Biochemist: The target is a DUF4446 domain-containing protein from the Parcubacteria group, and the binder is a nanobody.

Target sequence: MFNLFRKNKKEPENLEGVLKKLKILEVNLGELSRELEELKAQSRLFFKKVGFIRYNPFLGVGGDQSFSLALLDENNDGIVITSLFSREGNRVYAKTVEKGQSSYPLSEEEKQAIEKAKGS

Starting nanobody: QVQLVESGGGLVQAGGSLRLSCAASGSIFEIIGMGWYRQAPGKQREVVATSLSEDDLNYADSVKGRFTISRDNDKNTVDLQMNNLKPEDTADYYCRAFVELEDGQMGDYWGQGTQVTVSS

Predicted starting complex, target first:
């Protein structure tokens, strides 16, 4: 142990080994940084922002079985899905969302779902 | 696009009657449901009566037996006959419709409202 800290006339193998390991760590750190930046760039397109609203838009049979669900990425791009439950069955439709808005008319519940997703 | 136009609001004495009408116009393939909502000063908007079809009619407990909703699918109208009006019925009344558009999209539309004032 103590002999490893003494310098001799030649550069110690332990010092050379430490310097080589430091170089490997620097390379690995650079690779990890690059991979992290790439993952961060990709994650901007993930649908990680979710808003969900259950409701009953009409009086009648059933509870709040209708819903609106917004799925957005970091740019607030994505979709909003609405399921409208009625006695005659279930109707499901979706609208595109771009920057938190849609070219289709949005219901109040669809707007609320989008706002919840933006805040999530 | 779809437009809802309400009419028939006004001032009436307690115990009196009013008939509200709502006409839907535009690029309508099918009306899924129509209904009447109201909002009194300082209160949240509440559902009054809904129609999922001409024969599927539902009412809030506070108006049951006094109000009658009727829907005409040929004219795309929904009417609200309000009888035995009380000061508590004073509110802005709004028509709402869930509509399948001719392009296959689903829309949720509100009228601009009509004021009903019931004096004691």
């Amino acid at each position: 142990m103590f002999n490893l800290f003494r310098k001799n006339k030649k550069e110690p193998e332990n010092l050379e080994g430490v310097l080589k390991k430091l170089k490997i760590l620097e390379v690995n750190l650079g690779e990890l940084s690059r991979e992290l930046e790439e993952l961060k760039a990709q994650s901007r397109l993930f649908f990680k922002k979710v808003g969900f609203i259950r409701y009953n838009p009409f009086l009648g049979v059933g509870g709040d079985q209708s819903f609106s669900l917004a799925l957005l990425d970091e740019n607030n791009d994505g979709i909003v899905i609405t399921s409208l439950f009625s006695r005659e069955g279930n109707r499901v439709y979706a609208k595109t969302v771009e920057k938190g808005q849609s070219s289709y008319p949005l219901s109040e519940e669809e707007k609320q779902a989008i706002e919840k997703a933006k805040g999530s | 696009q779809v437009q809802l136009v309400e009419s028939g609001g006004g001032l009436v004495q307690a115990g009196g009657s009013l008939r509200l009408s709502c006409a839907a116009s535009g690029s309508i393939f099918e009306i899924i449901g129509m209904g009447w909502y109201r909002q009194a000063p300082g209160k949240q908007r509440e559902v009054v009566a809904t129609s999922l079809s001409e024969d599927d009619l539902n009412y809030a407990d506070s108006v049951k037996g006094r109000f009658t909703i009727s829907r005409d699918n040929d004219k795309n109208t929904v009417d609200l006959q309000m009888n035995n009006l009380k000061p508590e019925d004073t509110a802005d009344y709004y028509c709402r419709a869930f509509v399948e558009l001719e392009d296959g999209q689903m829309g949720d539309y509100w009228g601009q409202g009509t004021q009903v004032t019931v004096s004691s």

What is the site like?

Structural biologist: It combines a hydrophobic loop, Pro57 to Leu59, strands carrying Leu84, Arg91 and Tyr93, and a loop from Tyr104 to Ser107 that leads into an acidic helix. Nanobody numbering simply follows the sequence. None of these binders has been made or assayed, so structures and outcomes alike are predictions.

Biochemist: The first round changes the binder's glycine 33 to asparagine, in CDR1. What happens?

Structural biologist: Gly33 only grazes target Phe58. With the mutation, predicted affinity is lower. The variant cannot be placed reliably, so I can only suggest that a polar amide sits poorly beside that aromatic ring.

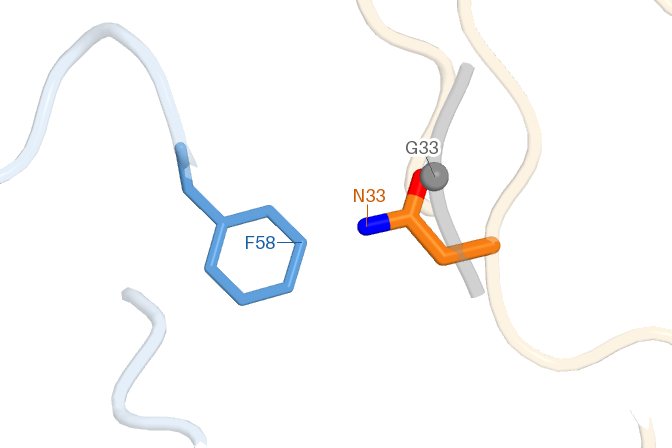
Glycine 33 to asparagine near target Phe58, with the old residue gray, the new one orange and the target's residues blue. In every panel, a dashed line is a polar contact in that particular model; some don't hold up in repeat predictions, and the text doesn't count them.

Biochemist: And threonine 50 to histidine, in CDR2?

Structural biologist: Thr50 rests against target Phe58 and hydrogen-bonds to the backbone of Leu59. Computed binding goes down. The new contacts are uncertain, but a bulky ring may be unable to reproduce threonine's close fit against this loop.

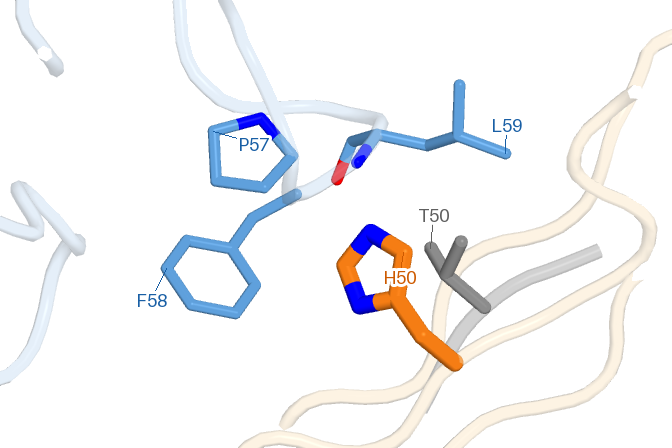
Threonine 50 to histidine, with target Pro57, Phe58 and Leu59.

Biochemist: What about asparagine 58 to histidine, also in CDR2?

Structural biologist: The binder's Asn58 lies against target Leu59 and Gly60, hydrogen-bonding to the Leu59 backbone. Predicted affinity is lower, so the starting design remains the running best. No dependable structure emerges, though a compact amide plausibly suits that backbone better than a ring.

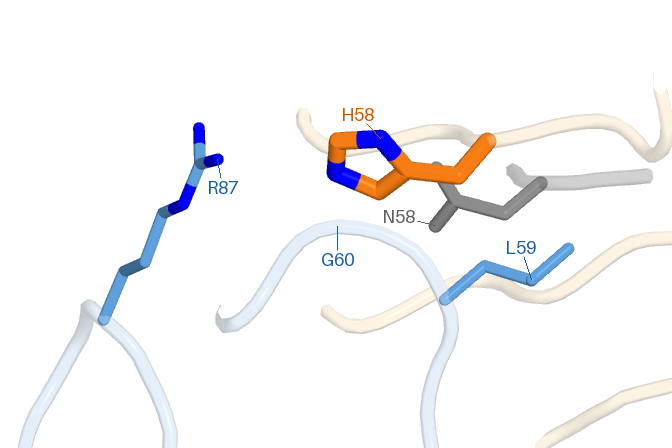
Asparagine 58 to histidine, with target Leu59, Gly60 and Arg87.

Biochemist: In CDR3, how does glycine 107 to threonine fare?

Structural biologist: Gly107 has no consistent contact with the target. Predicted affinity is much higher, and this becomes the running best. Thr107 leans on target Pro105 and hydrogen-bonds to the Ser107 backbone. Beside it, binder Met106 now meets target Arg91, and binder Asp108 bonds to the backbone of target Glu108. Threonine probably fills an unused space while steadying this stretch of CDR3.

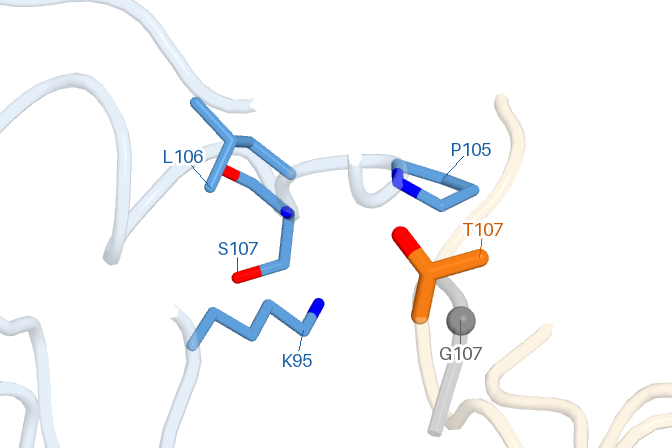
Glycine 107 to threonine, with target Lys95, Pro105, Leu106 and Ser107.

Biochemist: With Thr107 in place, what does aspartate 56 to serine do?

Structural biologist: Asp56, in CDR2, lies against target Arg87 and forms a salt bridge with it. Computed binding is essentially unchanged, and the mutation is not kept. Serine only brushes Arg87 and Glu88, while nearby CDR2 contacts rearrange. Either the bridge contributes little or those shifts compensate.

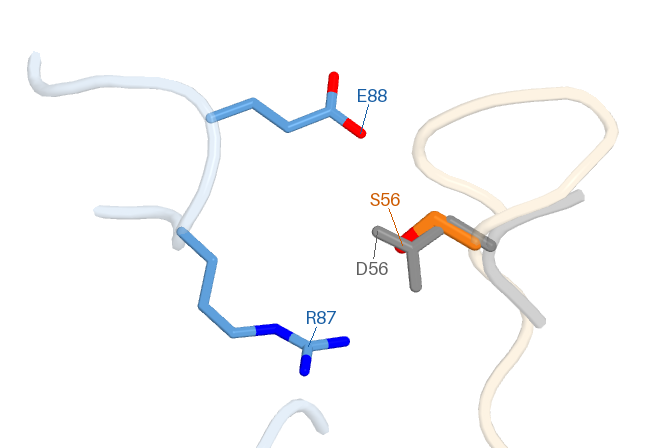
Aspartate 56 to serine, with target Arg87 and Glu88.

Biochemist: Back in CDR1, what about glycine 33 to valine?

Structural biologist: The glycine still only skims target Phe58. Predicted affinity stays about level, so Gly33 remains. Valine does press against Phe58, but binder Phe98 loses its contact with that ring, and binder Asn58 loses a hydrogen bond. The gains and losses may cancel.

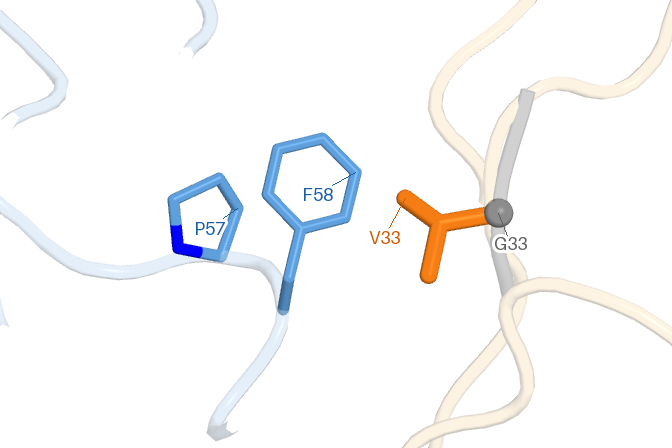
Glycine 33 to valine, with target Pro57 and Phe58.

Biochemist: And phenylalanine 98 to tyrosine, in CDR3?

Structural biologist: Phe98 sits on the target's hydrophobic patch of Pro57, Phe58 and Leu84. Computed binding hardly moves, and the running best stands. Tyrosine touches the same residues, so its hydroxyl appears to be tolerated without adding anything.

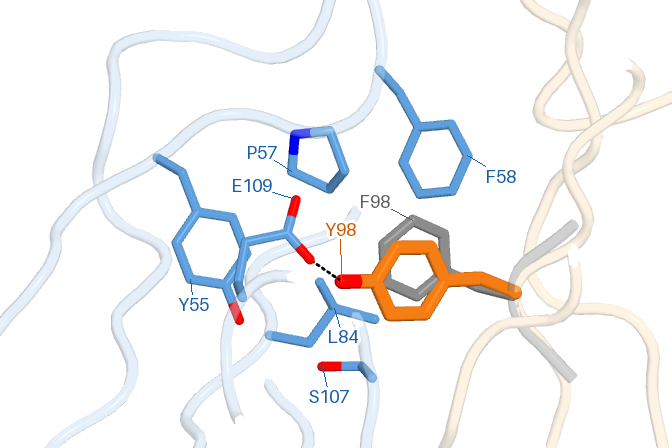
Phenylalanine 98 to tyrosine, with target Pro57, Phe58 and Leu84.

Biochemist: The next round pairs leucine 52 to alanine with phenylalanine 98 to isoleucine. What follows?

Structural biologist: Leu52, in CDR2, touches target Phe58, part of the patch that Phe98 covers. Computed binding goes up, and both mutations join the running best. Ala52 still reaches Phe58, while Ile98 keeps Pro57 and Phe58 but leaves Leu84. Binder Thr50 shifts its hydrogen bond from the target's Leu59 backbone to that of Phe58, where binder Asn58 also gains one, and Thr107 adds one to the backbone of target Pro105. Smaller side chains may let the target loop settle better, but neither mutation can be credited alone.

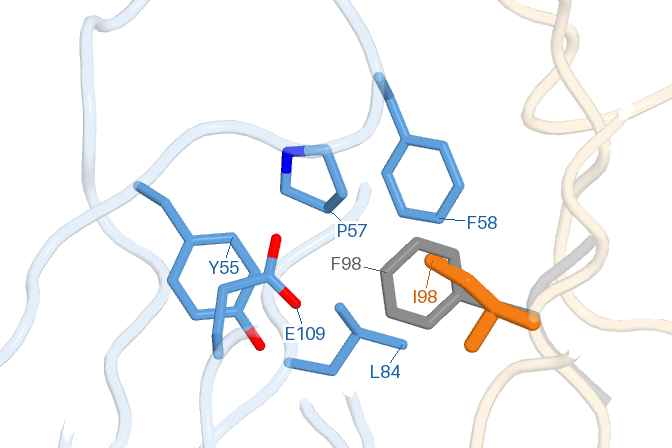
Phenylalanine 98 to isoleucine, with target Pro57, Phe58 and Leu84.

Biochemist: What comes of threonine 107 to arginine?

Structural biologist: Thr107 now rests on target Pro105 and hydrogen-bonds to the backbones of Pro105 and Ser107. Predicted affinity is far lower, so threonine stays. Arginine still touches Pro105 but makes neither bond. Binder Met106 also comes off target Arg91, and framework Trp110 off target Glu108. The position seems to suit a short side chain that can bond at close range.

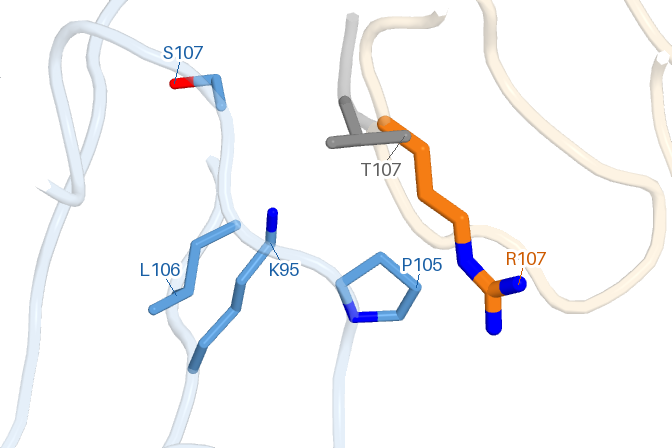
Threonine 107 to arginine, with target Lys95, Pro105, Leu106 and Ser107.

Biochemist: How about isoleucine 32 to leucine, in CDR1?

Structural biologist: Ile32 nestles against target Leu84 and Arg91. Predicted affinity is higher, giving a new running best. Leucine keeps the same partners, and the differences appear in CDR3. Binder Glu100 now touches and hydrogen-bonds to target Tyr93, and binder Gln105 bonds to the backbone of target Ala94. Meanwhile Met106 loses target Arg91, and Thr107 its bond to target Ser107. Moving the side chain's branch point may help CDR3 settle against the strand.

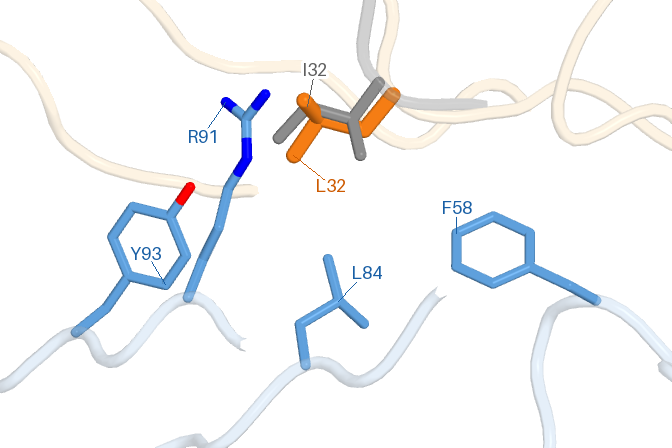
Isoleucine 32 to leucine, with target Phe58, Leu84, Arg91 and Tyr93.

Biochemist: Then aspartate 55 to tyrosine comes together with methionine 106 to arginine. What is the result?

Structural biologist: Asp55, in CDR2, scarcely reaches target Arg87. Met106 lies against target Thr82, Tyr93 and Ser107, and its backbone hydrogen-bonds to Lys95. Computed binding goes down sharply, and the pair is dropped. Tyr55 finds no lasting partner. Arg106 keeps Tyr93 and the backbone bond but puts a positive charge against target Arg91, while binder Glu100 loses its salt bridge to Arg91 and its hold on Tyr93. Repulsion is a plausible cause, although the two mutations are not separated.

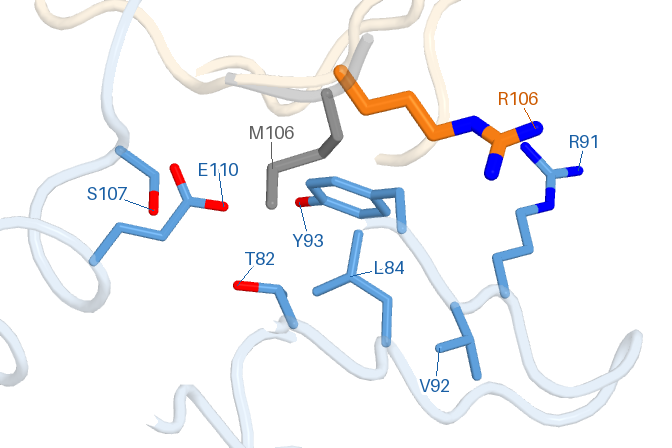
Methionine 106 to arginine, with target Thr82, Arg91, Tyr93 and Ser107.

Biochemist: What does arginine 96 to tyrosine do, in CDR3?

Structural biologist: Arg96 forms a salt bridge with target Glu109 on the helix. Predicted affinity is lower, so arginine is retained. Tyrosine makes no stable contact, and binder Trp110 slips off target Glu108, although Ile98 picks up target Leu84. Losing a complementary charge beside the acidic helix is the likely cost.

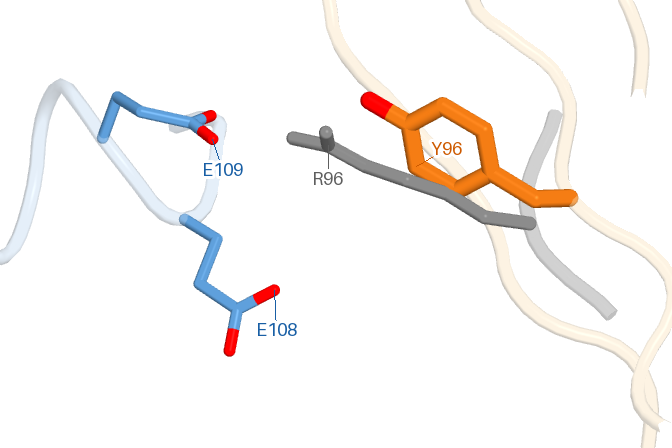
Arginine 96 to tyrosine, with target Glu108 and Glu109.

Biochemist: And leucine 101 to methionine plus methionine 106 to threonine, both in CDR3?

Structural biologist: Leu101 just brushes target Pro105, whereas Met106 spans target Thr82, Tyr93 and Ser107. Computed binding goes down, and neither mutation is kept. Met101 has no regular partner. Thr106 retains Tyr93 and the backbone bond to Lys95 but misses Thr82 and Ser107. The binder also loses the Glu100 contacts with Tyr93 and the Gln105 bond to Ala94. Threonine may be too short here, though the other mutation could contribute.

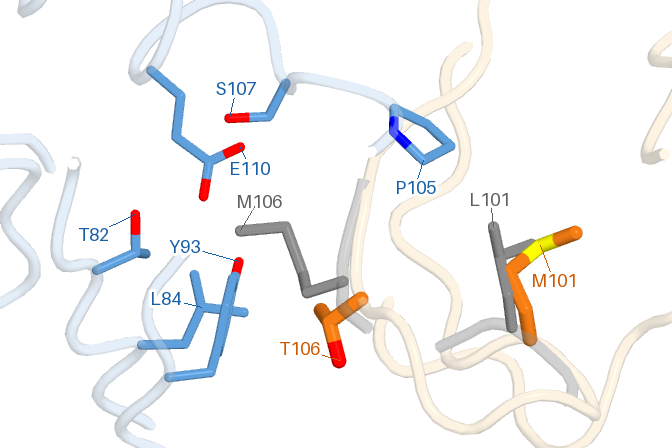
Methionine 106 to threonine and leucine 101 to methionine, with target Thr82, Tyr93, Pro105 and Ser107.

Biochemist: What about leucine 32 to tryptophan with aspartate 103 to isoleucine?

Structural biologist: Leu32 contacts target Leu84 and Arg91, and Asp103, in CDR3, grazes target Tyr104. For this pair, predicted affinity is lower, leaving the running best as it is. Tryptophan reaches further, adding target Phe58, Gly89 and Asn90, while Ile103 makes no consistent contact. Again Glu100 loses target Tyr93, and Gln105 its bond to target Ala94. The large ring may unsettle CDR3 despite touching more of the target, but its effect is not isolated.

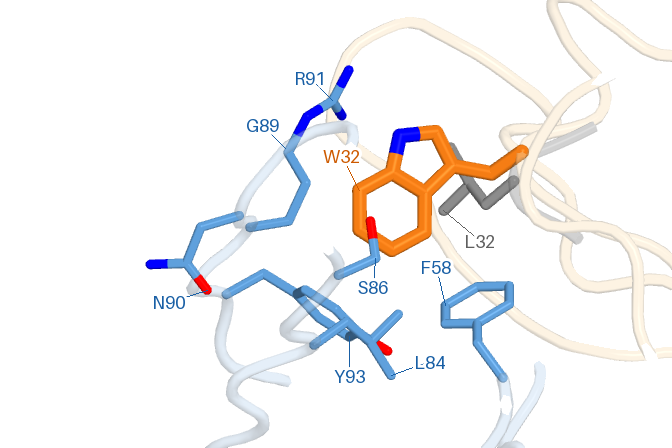
Leucine 32 to tryptophan, with target Phe58, Leu84, Gly89, Asn90 and Arg91.

Biochemist: How does the binder's aspartate 108 to glutamate turn out?

Structural biologist: Asp108, in CDR3, touches target Ser107 and hydrogen-bonds to the backbone of target Glu108, close to the negative charges of that residue and Glu109. Computed binding goes down a long way, so aspartate stays. Glutamate makes the same contacts, which leaves the size of the drop poorly explained. Its extra length may displace neighbours: binder Gln105 loses target Lys95 and Trp110 loses target Glu108, although Leu32 gains target Tyr93.

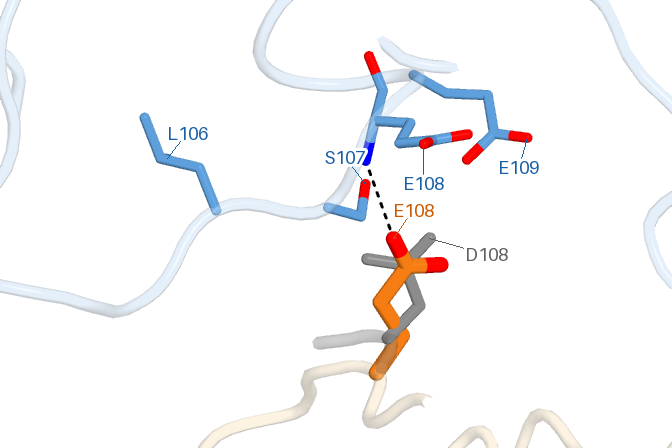
The binder's aspartate 108 to glutamate, with target Ser107, Glu108 and Glu109.

Biochemist: And aspartate 108 to leucine?

Structural biologist: The starting point is the same aspartate, bonded to the target backbone amid like charges. Predicted affinity is much lower, and the mutation is discarded. Leucine removes the charge and still touches target Ser107, but cannot make the hydrogen bond. Among other shifts, framework Arg45 loses its salt bridge to target Glu108. Taken with glutamate, this suggests that a short hydrogen-bond acceptor at the start of the helix matters more than relieving repulsion.

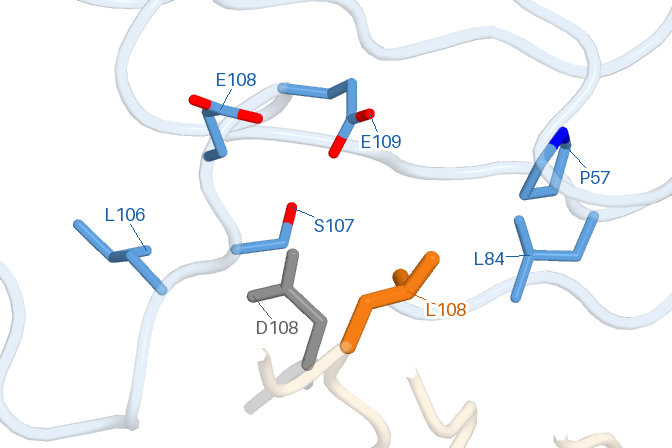
The binder's aspartate 108 to leucine, with target Ser107, Glu108 and Glu109.

Biochemist: Which design comes out best overall?

Structural biologist: The one carrying isoleucine 32 to leucine, leucine 52 to alanine, phenylalanine 98 to isoleucine and glycine 107 to threonine. Its predicted affinity is much higher than the starting design's, with moderate confidence in the modelled interface.

Final nanobody: QVQLVESGGGLVQAGGSLRLSCAASGSIFEILGMGWYRQAPGKQREVVATSASEDDLNYADSVKGRFTISRDNDKNTVDLQMNNLKPEDTADYYCRAIVELEDGQMTDYWGQGTQVTVSS

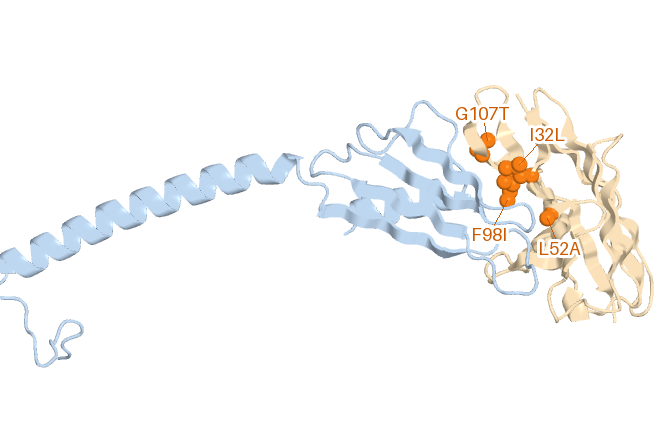
The whole final complex, with the target pale blue, the binder pale orange and the side chains that differ from the start as orange spheres.

Biochemist: So what does this target want from a binder?

Structural biologist: Above all, the predictions favor short polar side chains, Thr107 and Asp108, bonding to the target backbone where the loop enters the acidic helix. Around target Phe58, they favor the binder's compact hydrogen-bonding Thr50 and Asn58, with the nonpolar Ala52 and Ile98 as a pair. On the strands, they favor aliphatic Leu32 and probably the long, uncharged Met106. Complementary charges surround these: binder Arg45 and Arg96 face target Glu108 and Glu109, and binder Glu30 and Glu100 face target Arg91, while the Asp56 salt bridge looks dispensable.

In the binder, they argue against asparagine at 33, histidine at 50 or 58, tyrosine at 96, arginine at 107, and a longer or nonpolar residue at 108. Tryptophan at 32 and arginine or threonine at 106 also look unfavorable, though that evidence comes only from paired mutations.